A long, largely helical protein surface asks two things of a partner: to cover an extended strip of aliphatic and aromatic side chains, and to accommodate the charged and polar groups scattered along it. The site considered here belongs to a WXG100 family type VII secretion target from Sinomonas, and the binder is a 67-residue miniprotein of two helices. None of these binders has been made or tested, and both their structures and their binding are predictions.

The target sequence is: MRRATAVRGPRARVEFSPSQPLARPGSVGPRVHGGSSGNGRREEIMAIQQGANVAELRGVAKQFDSKAAEVESIKNNLNALINNNIPANWAGRDADQFKNEWQASGMKSLAKLIEQLREASRTMKTNAAAQEQTSSTLS

The starting binder is: MLKELEETEKKYAKQVDKFKDAYKKIAKNDPEDAEKLGKEFNNMQKSLYDLGDLFEKIEEKEEKEKK

Modelled complex:
Amino acid sequence: MRRATAVRGPRARVEFSPSQPLARPGSVGPRVHGGSSGNGRREEIMAIQQGANVAELRGVAKQFDSKAAEVESIKNNLNALINNNIPANWAGRDADQFKNEWQASGMKSLAKLIEQLREASRTMKTNAAAQEQTSSTLS
Amino acid sequence: MLKELEETEKKYAKQVDKFKDAYKKIAKNDPEDAEKLGKEFNNMQKSLYDLGDLFEKIEEKEEKEKK
């Protein structure tokens, strides 16, 4: 039973473009296993790894901000296509169902992901600032 | 915090799967719109991969710092 597949979500199987199928298998799911919360160990880390840890936290915050902006752009583009193009060229029960599913579920999921990415960025920035201030070795 | 992000990312991946069927229906009726939707869905998939890589790097750093 050698299925390094699909358990983590089949996001790697994307074939949305007929002229350019992205045939990347689902080998890369969201591999995050929800590691331990980092809140309780912040002070120990700052006493030992102040300078490098701050730079890493700020680097991660930038990456989360960048990905949030990318997802927001994708959401806006999809919303425009679904609201403007689909009603004009595709009508009926199937089109109404797709539009309703986008508005009720798809757009909300993207908006939540965007907000959570920005919240994680804010948390990383706050942790970086706290490490600079809590450890007197940084003064 | 990573667990909440992971759960949201899984819901996001499920939304991509749901839109595959709609994509095929649009492609029958309007290939230009299907191509635009496909490009955006491919961008969503790439973002999911990049997020997964970021989450793995954070988890690995936390494990190293406990040594």

In the starting model, the binder's first helix lays L5, T8, Y12 and F19 along a target stretch that includes F98, W102, L110, L113 and L117. Its second helix runs back past target L81, I74, K67, F64 and V60. Each variant is made from, and compared with, the parent sequence, meaning the best design up to that point.

The change D50E gives a better predicted binder. In the second helix, the aspartate forms a salt bridge with target K67 while lying near the like charge of target E70. Glutamate keeps both relationships, but its extra methylene may let the helix settle more comfortably. The binder does shift, bringing its F41 against target W102 and its L48 against target L22. D50E enters the parent sequence.

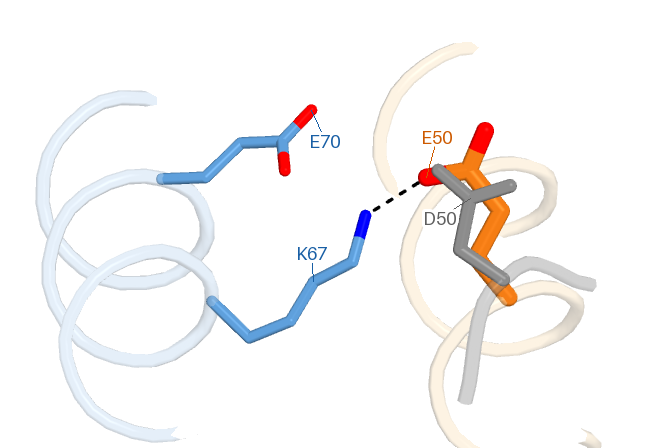
D50E beside target K67 and E70, with the old side chain in gray, the new one in orange and target residues in blue. Each close-up shows one of several predicted models, with close polar atoms joined by dashes; only those that persist from model to model count as bonds in the text.

With D33L and I58L, toward opposite ends of the second helix, predicted binding is about the same. L33 keeps the aspartate's contact with target N85 and adds target L81, while L58 meets target V60 and F64 as isoleucine does. The added nonpolar contact brings no evident net benefit, although the two changes could offset each other. Neither is kept.

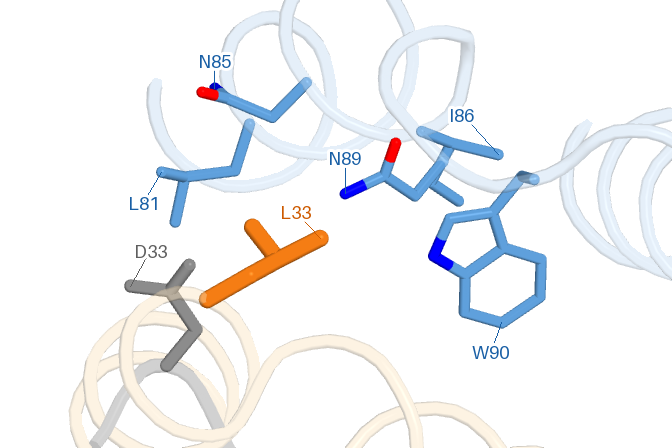
D33L among target L81, N85, I86, N89 and W90.

T8S, in the first helix, makes a poorer predicted binder. Serine preserves the hydrogen bond to target Q116 and the contact with target L113, but no longer rests against target K112. Since the hydroxyl survives, the likely cost is the loss of threonine's methyl group and the packing it supplies. Threonine stays.

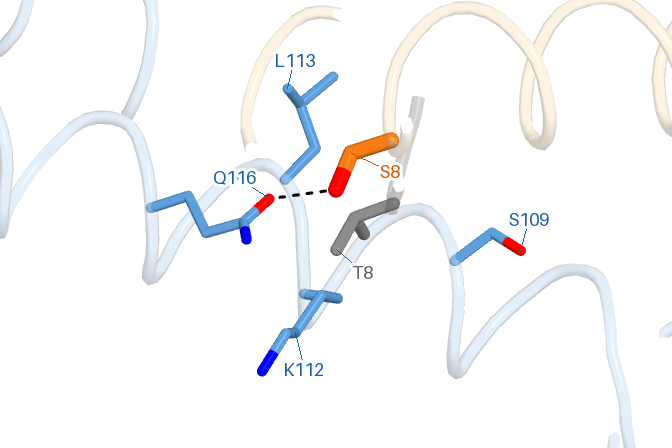
T8S with target S109, K112, L113 and Q116.

The variant carrying K18R and K61L is a better predicted binder. In the first helix, K18 only grazes target E101, whereas arginine forms a salt bridge with it and lies against target F98. In the second, K61 has no lasting partner, whereas leucine meets target E56 and L57. Both are plausible gains, and this comparison cannot separate them. The parent sequence takes both.

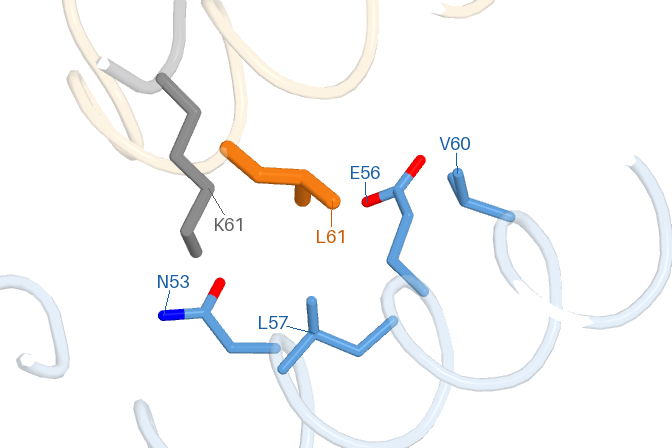
K61L near target N53, E56, L57 and V60, with the old binder superimposed on the new pose.

M1Q and E65L together also yield a better predicted binder. At the amino terminus, glutamine gives up methionine's contacts with target F64, Q116, L117 and A120. Near the other terminus, leucine replaces an unengaged glutamate and reaches target N53. The new contact, or removal of a negative charge near target E56, may outweigh the lost packing, but neither change is assessed alone. Both are carried forward.

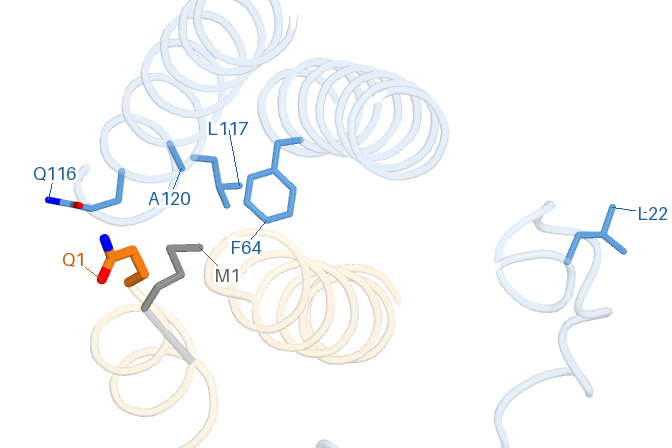
M1Q with target L22, F64, Q116, L117 and A120.

A poorer predicted binder results from I58Y. The isoleucine, in the second helix, touches target V60 and M124; tyrosine keeps M124 but exchanges V60 for L57. This nonpolar patch seems to suit a compact aliphatic side chain more than a long ring tipped with a hydroxyl, and I58 is retained.

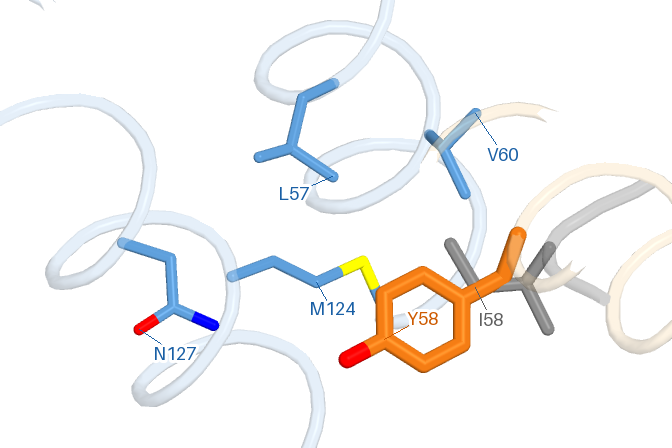
I58Y among target L57, V60, M124 and N127.

Y12L, in the first helix, produces a poorer predicted binder. Tyrosine rests on target L110, and leucine touches target S109 and L113 as well. However, the binder moves, and its R18 loses both target F98 and E101. Wider local contact may thus come at the price of the fit farther along the helix. The change is dropped.

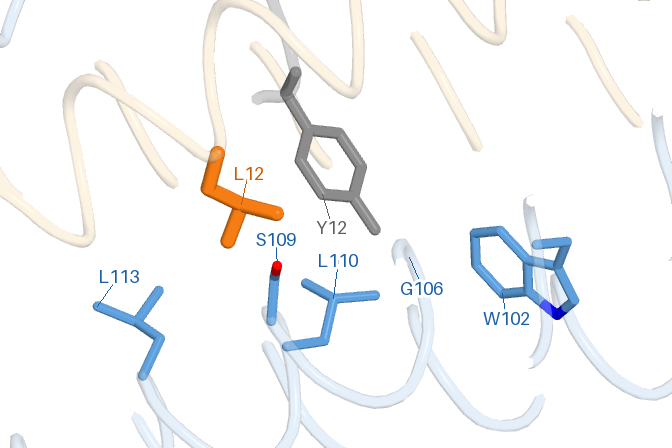
Y12L with target W102, G106, S109, L110 and L113.

Combining N29E with F55I makes a far poorer predicted binder. N29, at the end of the first helix, hydrogen-bonds to the backbone of target N89; glutamate, which lacks the amide's donor group, loses that bond and merely brushes target W90. In the second helix, F55 covers target F64 and L117, while the smaller isoleucine holds neither. Either loss could be responsible, and the parent sequence stands.

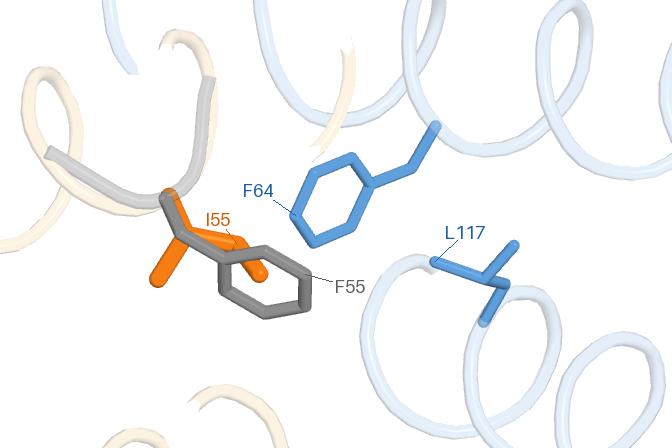
F55I opposite target F64 and L117.

The single change D53A gives a far poorer predicted binder. This second-helix aspartate makes only glancing contact with target R11, and alanine has no steady partner. Longer-range attraction to the arginine may matter, but the direct contacts do not explain so large an effect. D53 remains.

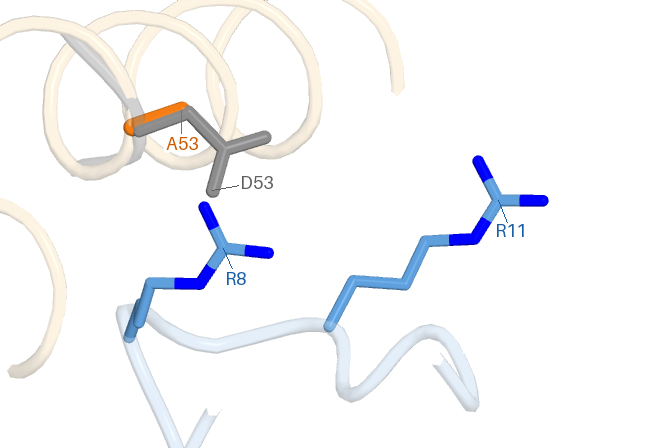
D53A near target R8 and R11.

The D33F and K67N variant is neither a better nor a poorer predicted binder. In the current parent sequence, D33 touches target L81 and hydrogen-bonds to target N85. Phenylalanine forfeits the bond but extends onto target I82 and I86, which may be an even trade. At the binder's carboxyl terminus, asparagine replaces a free lysine and scarcely reaches target R42. Neither change is adopted.

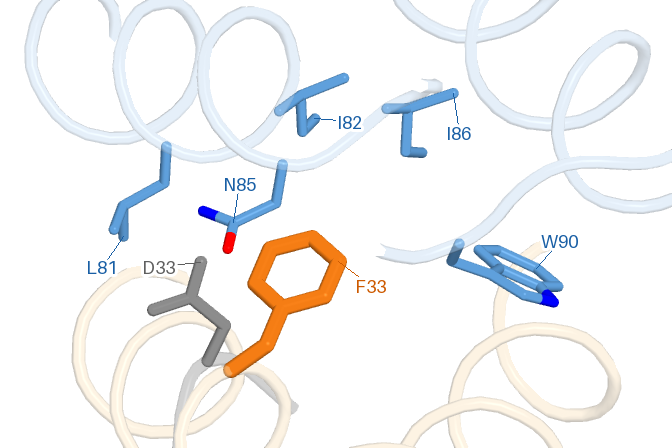
D33F among target L81, I82, N85, I86 and W90, with the old binder superimposed on the new pose.

When D33F is paired with E9R, the result is a poorer predicted binder. F33 again trades a hydrogen bond for packing, here adding target I86 and W90. In the first helix, E9 has no stable contact and arginine only skims target L113, while binder R18 loses its salt bridge. Because D33F is tolerated in the preceding pair, suspicion falls on E9R, though without proof. Both are set aside.

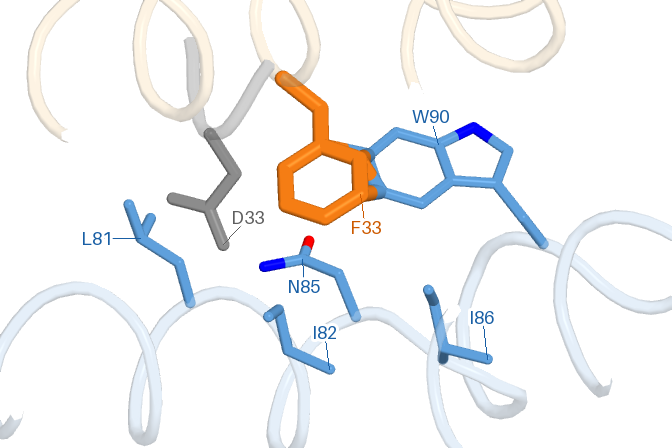
D33F with target L81, I82, N85, I86 and W90.

Y49H with L54Y, both in the second helix, is a far poorer predicted binder. Histidine loses the tyrosine's contacts with R8 and G9 in a target loop. Y54 meets the same target residues as leucine, Q63 and F64, so its extra bulk finds no new partner. Lost loop contact, crowding or both may be to blame, and the pair is discarded.

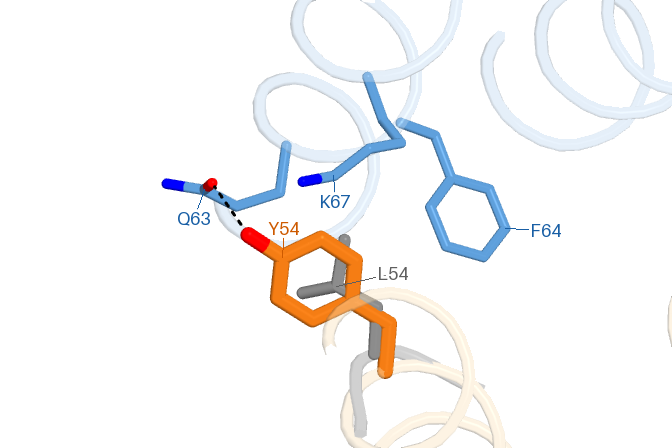
L54Y against target Q63, F64 and K67.

Two first-helix changes, T8S and Q15E, together make a far poorer predicted binder. Serine exchanges threonine's packing against target L113 for a hydrogen bond to target Q116. Q15 lies at the fringe of target E101, while glutamate bonds to target S105 and S109. New hydrogen bonds need not repay the cost of stripping water from polar groups, and a carboxylate near E101 may add to the penalty already seen for T8S. Neither is kept.

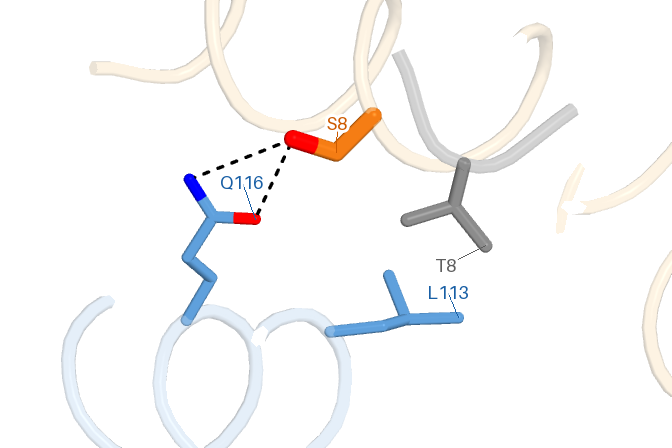
T8S beside target L113 and Q116, with the old binder superimposed on the new pose.

D30A, in the loop joining the binder's helices, leads to a far poorer predicted binder. Aspartate makes marginal contact with target N85 and N89, and alanine with N89 alone, a difference too small to account for the outcome. Aspartate often stabilizes turns and helix starts, so its role may be to shape the binder itself. It stays in place.

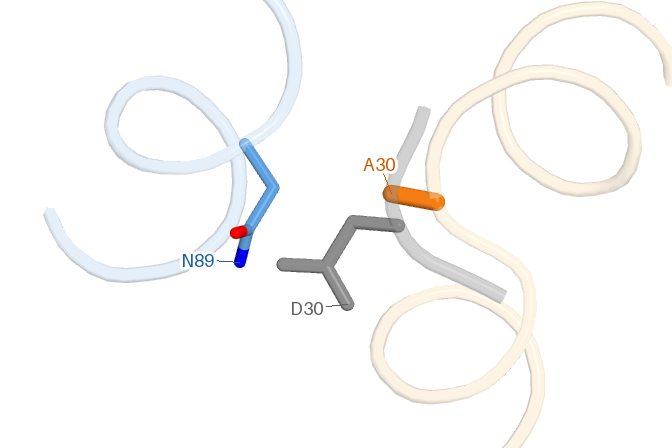
D30A near target N89, with the old binder superimposed on the new pose.

With F19Y, the design becomes a poorer predicted binder. The first-helix phenylalanine lies against target F98 and W102, whereas tyrosine keeps only F98. The overall pose holds, which points to a local cause: the added hydroxyl probably fits badly in this aromatic, water-poor cluster. F19 is retained.

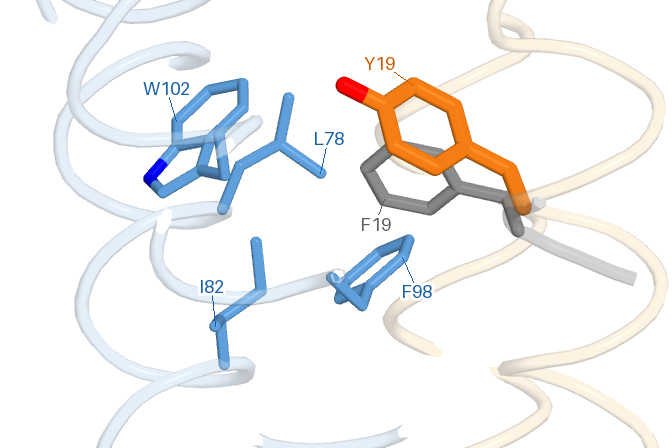
F19Y among target L78, I82, F98 and W102.

The Y12M variant is a poorer predicted binder. Methionine maintains contact with target L110 and adds target S109, but binder R18 again parts from target F98 and E101. Leucine and methionine now agree in suggesting that hydrophobicity is not enough here, and that tyrosine's shape or hydroxyl helps seat the first helix. The parent sequence keeps Y12.

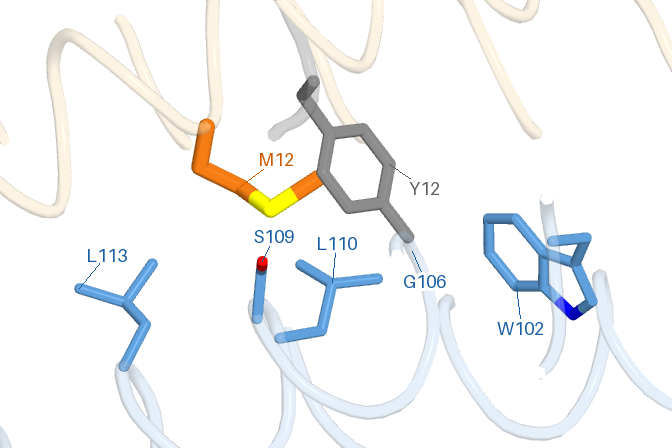
Y12M with target W102, G106, S109, L110 and L113.

Introducing T8F and K25W into the first helix gives a far poorer predicted binder. F8 spreads from target L113 onto S109 and L110, and W25 rests on target W90 as lysine does. Elsewhere, binder N29 loses its bond to the target N89 backbone, and binder K64 its salt bridge with target E56. One or both large rings may lever the binder out of position, and neither is carried forward.

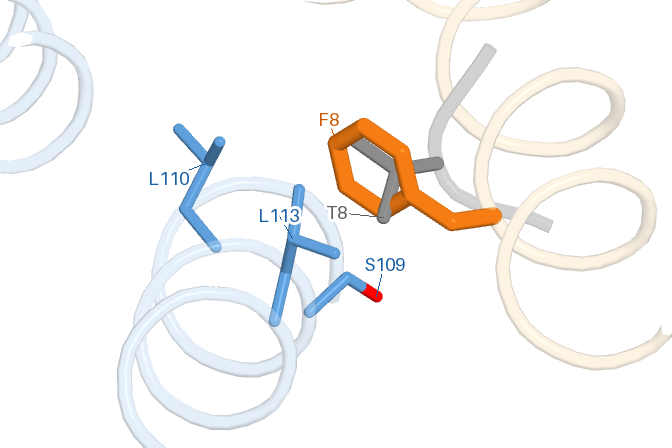
T8F against target S109, L110 and L113.

The reversion R18K makes a far poorer predicted binder. Lysine has the same charge as arginine, yet holds neither the salt bridge with target E101 nor the contact with target F98. This variant isolates one half of the earlier K18R and K61L pair and shows that arginine matters in its own right, probably because its flat guanidinium group can pair with a carboxylate while the side chain lies along a ring. R18 stays.

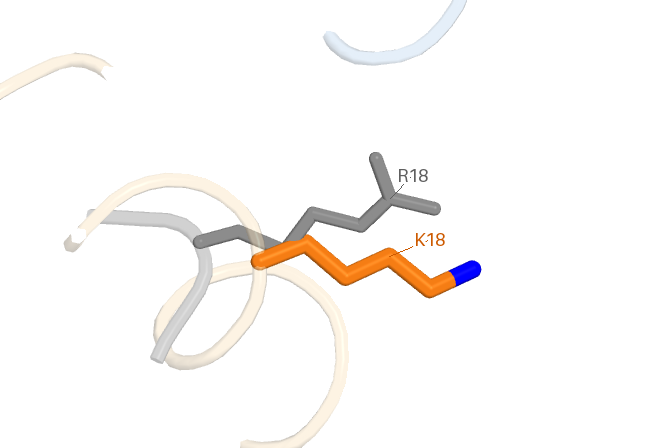
R18K, with the old binder superimposed on the new pose and no target residue close enough to be drawn.

The best design overall is the parent sequence that carries M1Q, K18R, D50E, K61L and E65L. It is a far better predicted binder than the starting design, and its interface is modelled with confidence.

Its sequence is: QLKELEETEKKYAKQVDRFKDAYKKIAKNDPEDAEKLGKEFNNMQKSLYELGDLFEKIEELEEKLKK

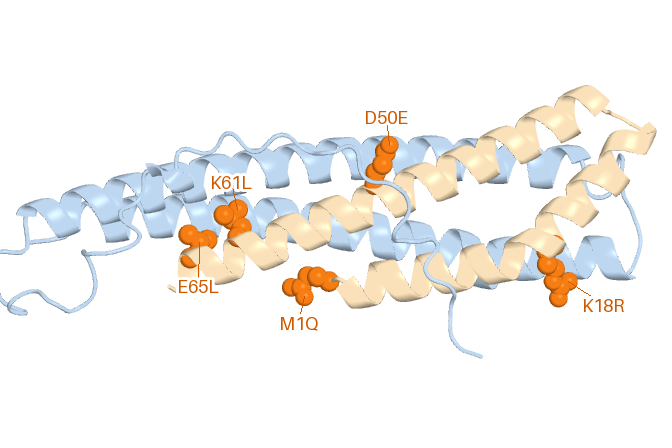
The whole final complex, with the target in pale blue, the binder in pale orange and side chains that differ from the start as orange spheres.

Against this target, the predictions favor a long nonpolar face of closely sized side chains, bordered by well-placed charges. On the binder's first helix, that means threonine at position 8 against target L113, tyrosine at 12 against target L110, phenylalanine at 19 against target F98 and W102, and especially arginine at 18 for target E101 and F98. On the second helix, they favor glutamate at 50 beside target K67 and an aliphatic residue at 58 against target V60. Leucines at binder positions 61 and 65 extend the interface to target N53, E56 and L57, although their support comes only from paired changes, as does the case for keeping binder N29, Y49, L54 and F55. Binder position 33 appears to accept polar or nonpolar side chains.

The predictions disfavor tyrosine at binder positions 19 and 58, serine at 8, leucine or methionine at 12, and lysine at 18. They also disfavor trimming binder D30 or D53 to alanine, however little these residues seem to touch the target. Extra contacts at one position are an unreliable guide on so long a surface, where a side chain that gains neighbors locally can leave the binder less well seated elsewhere.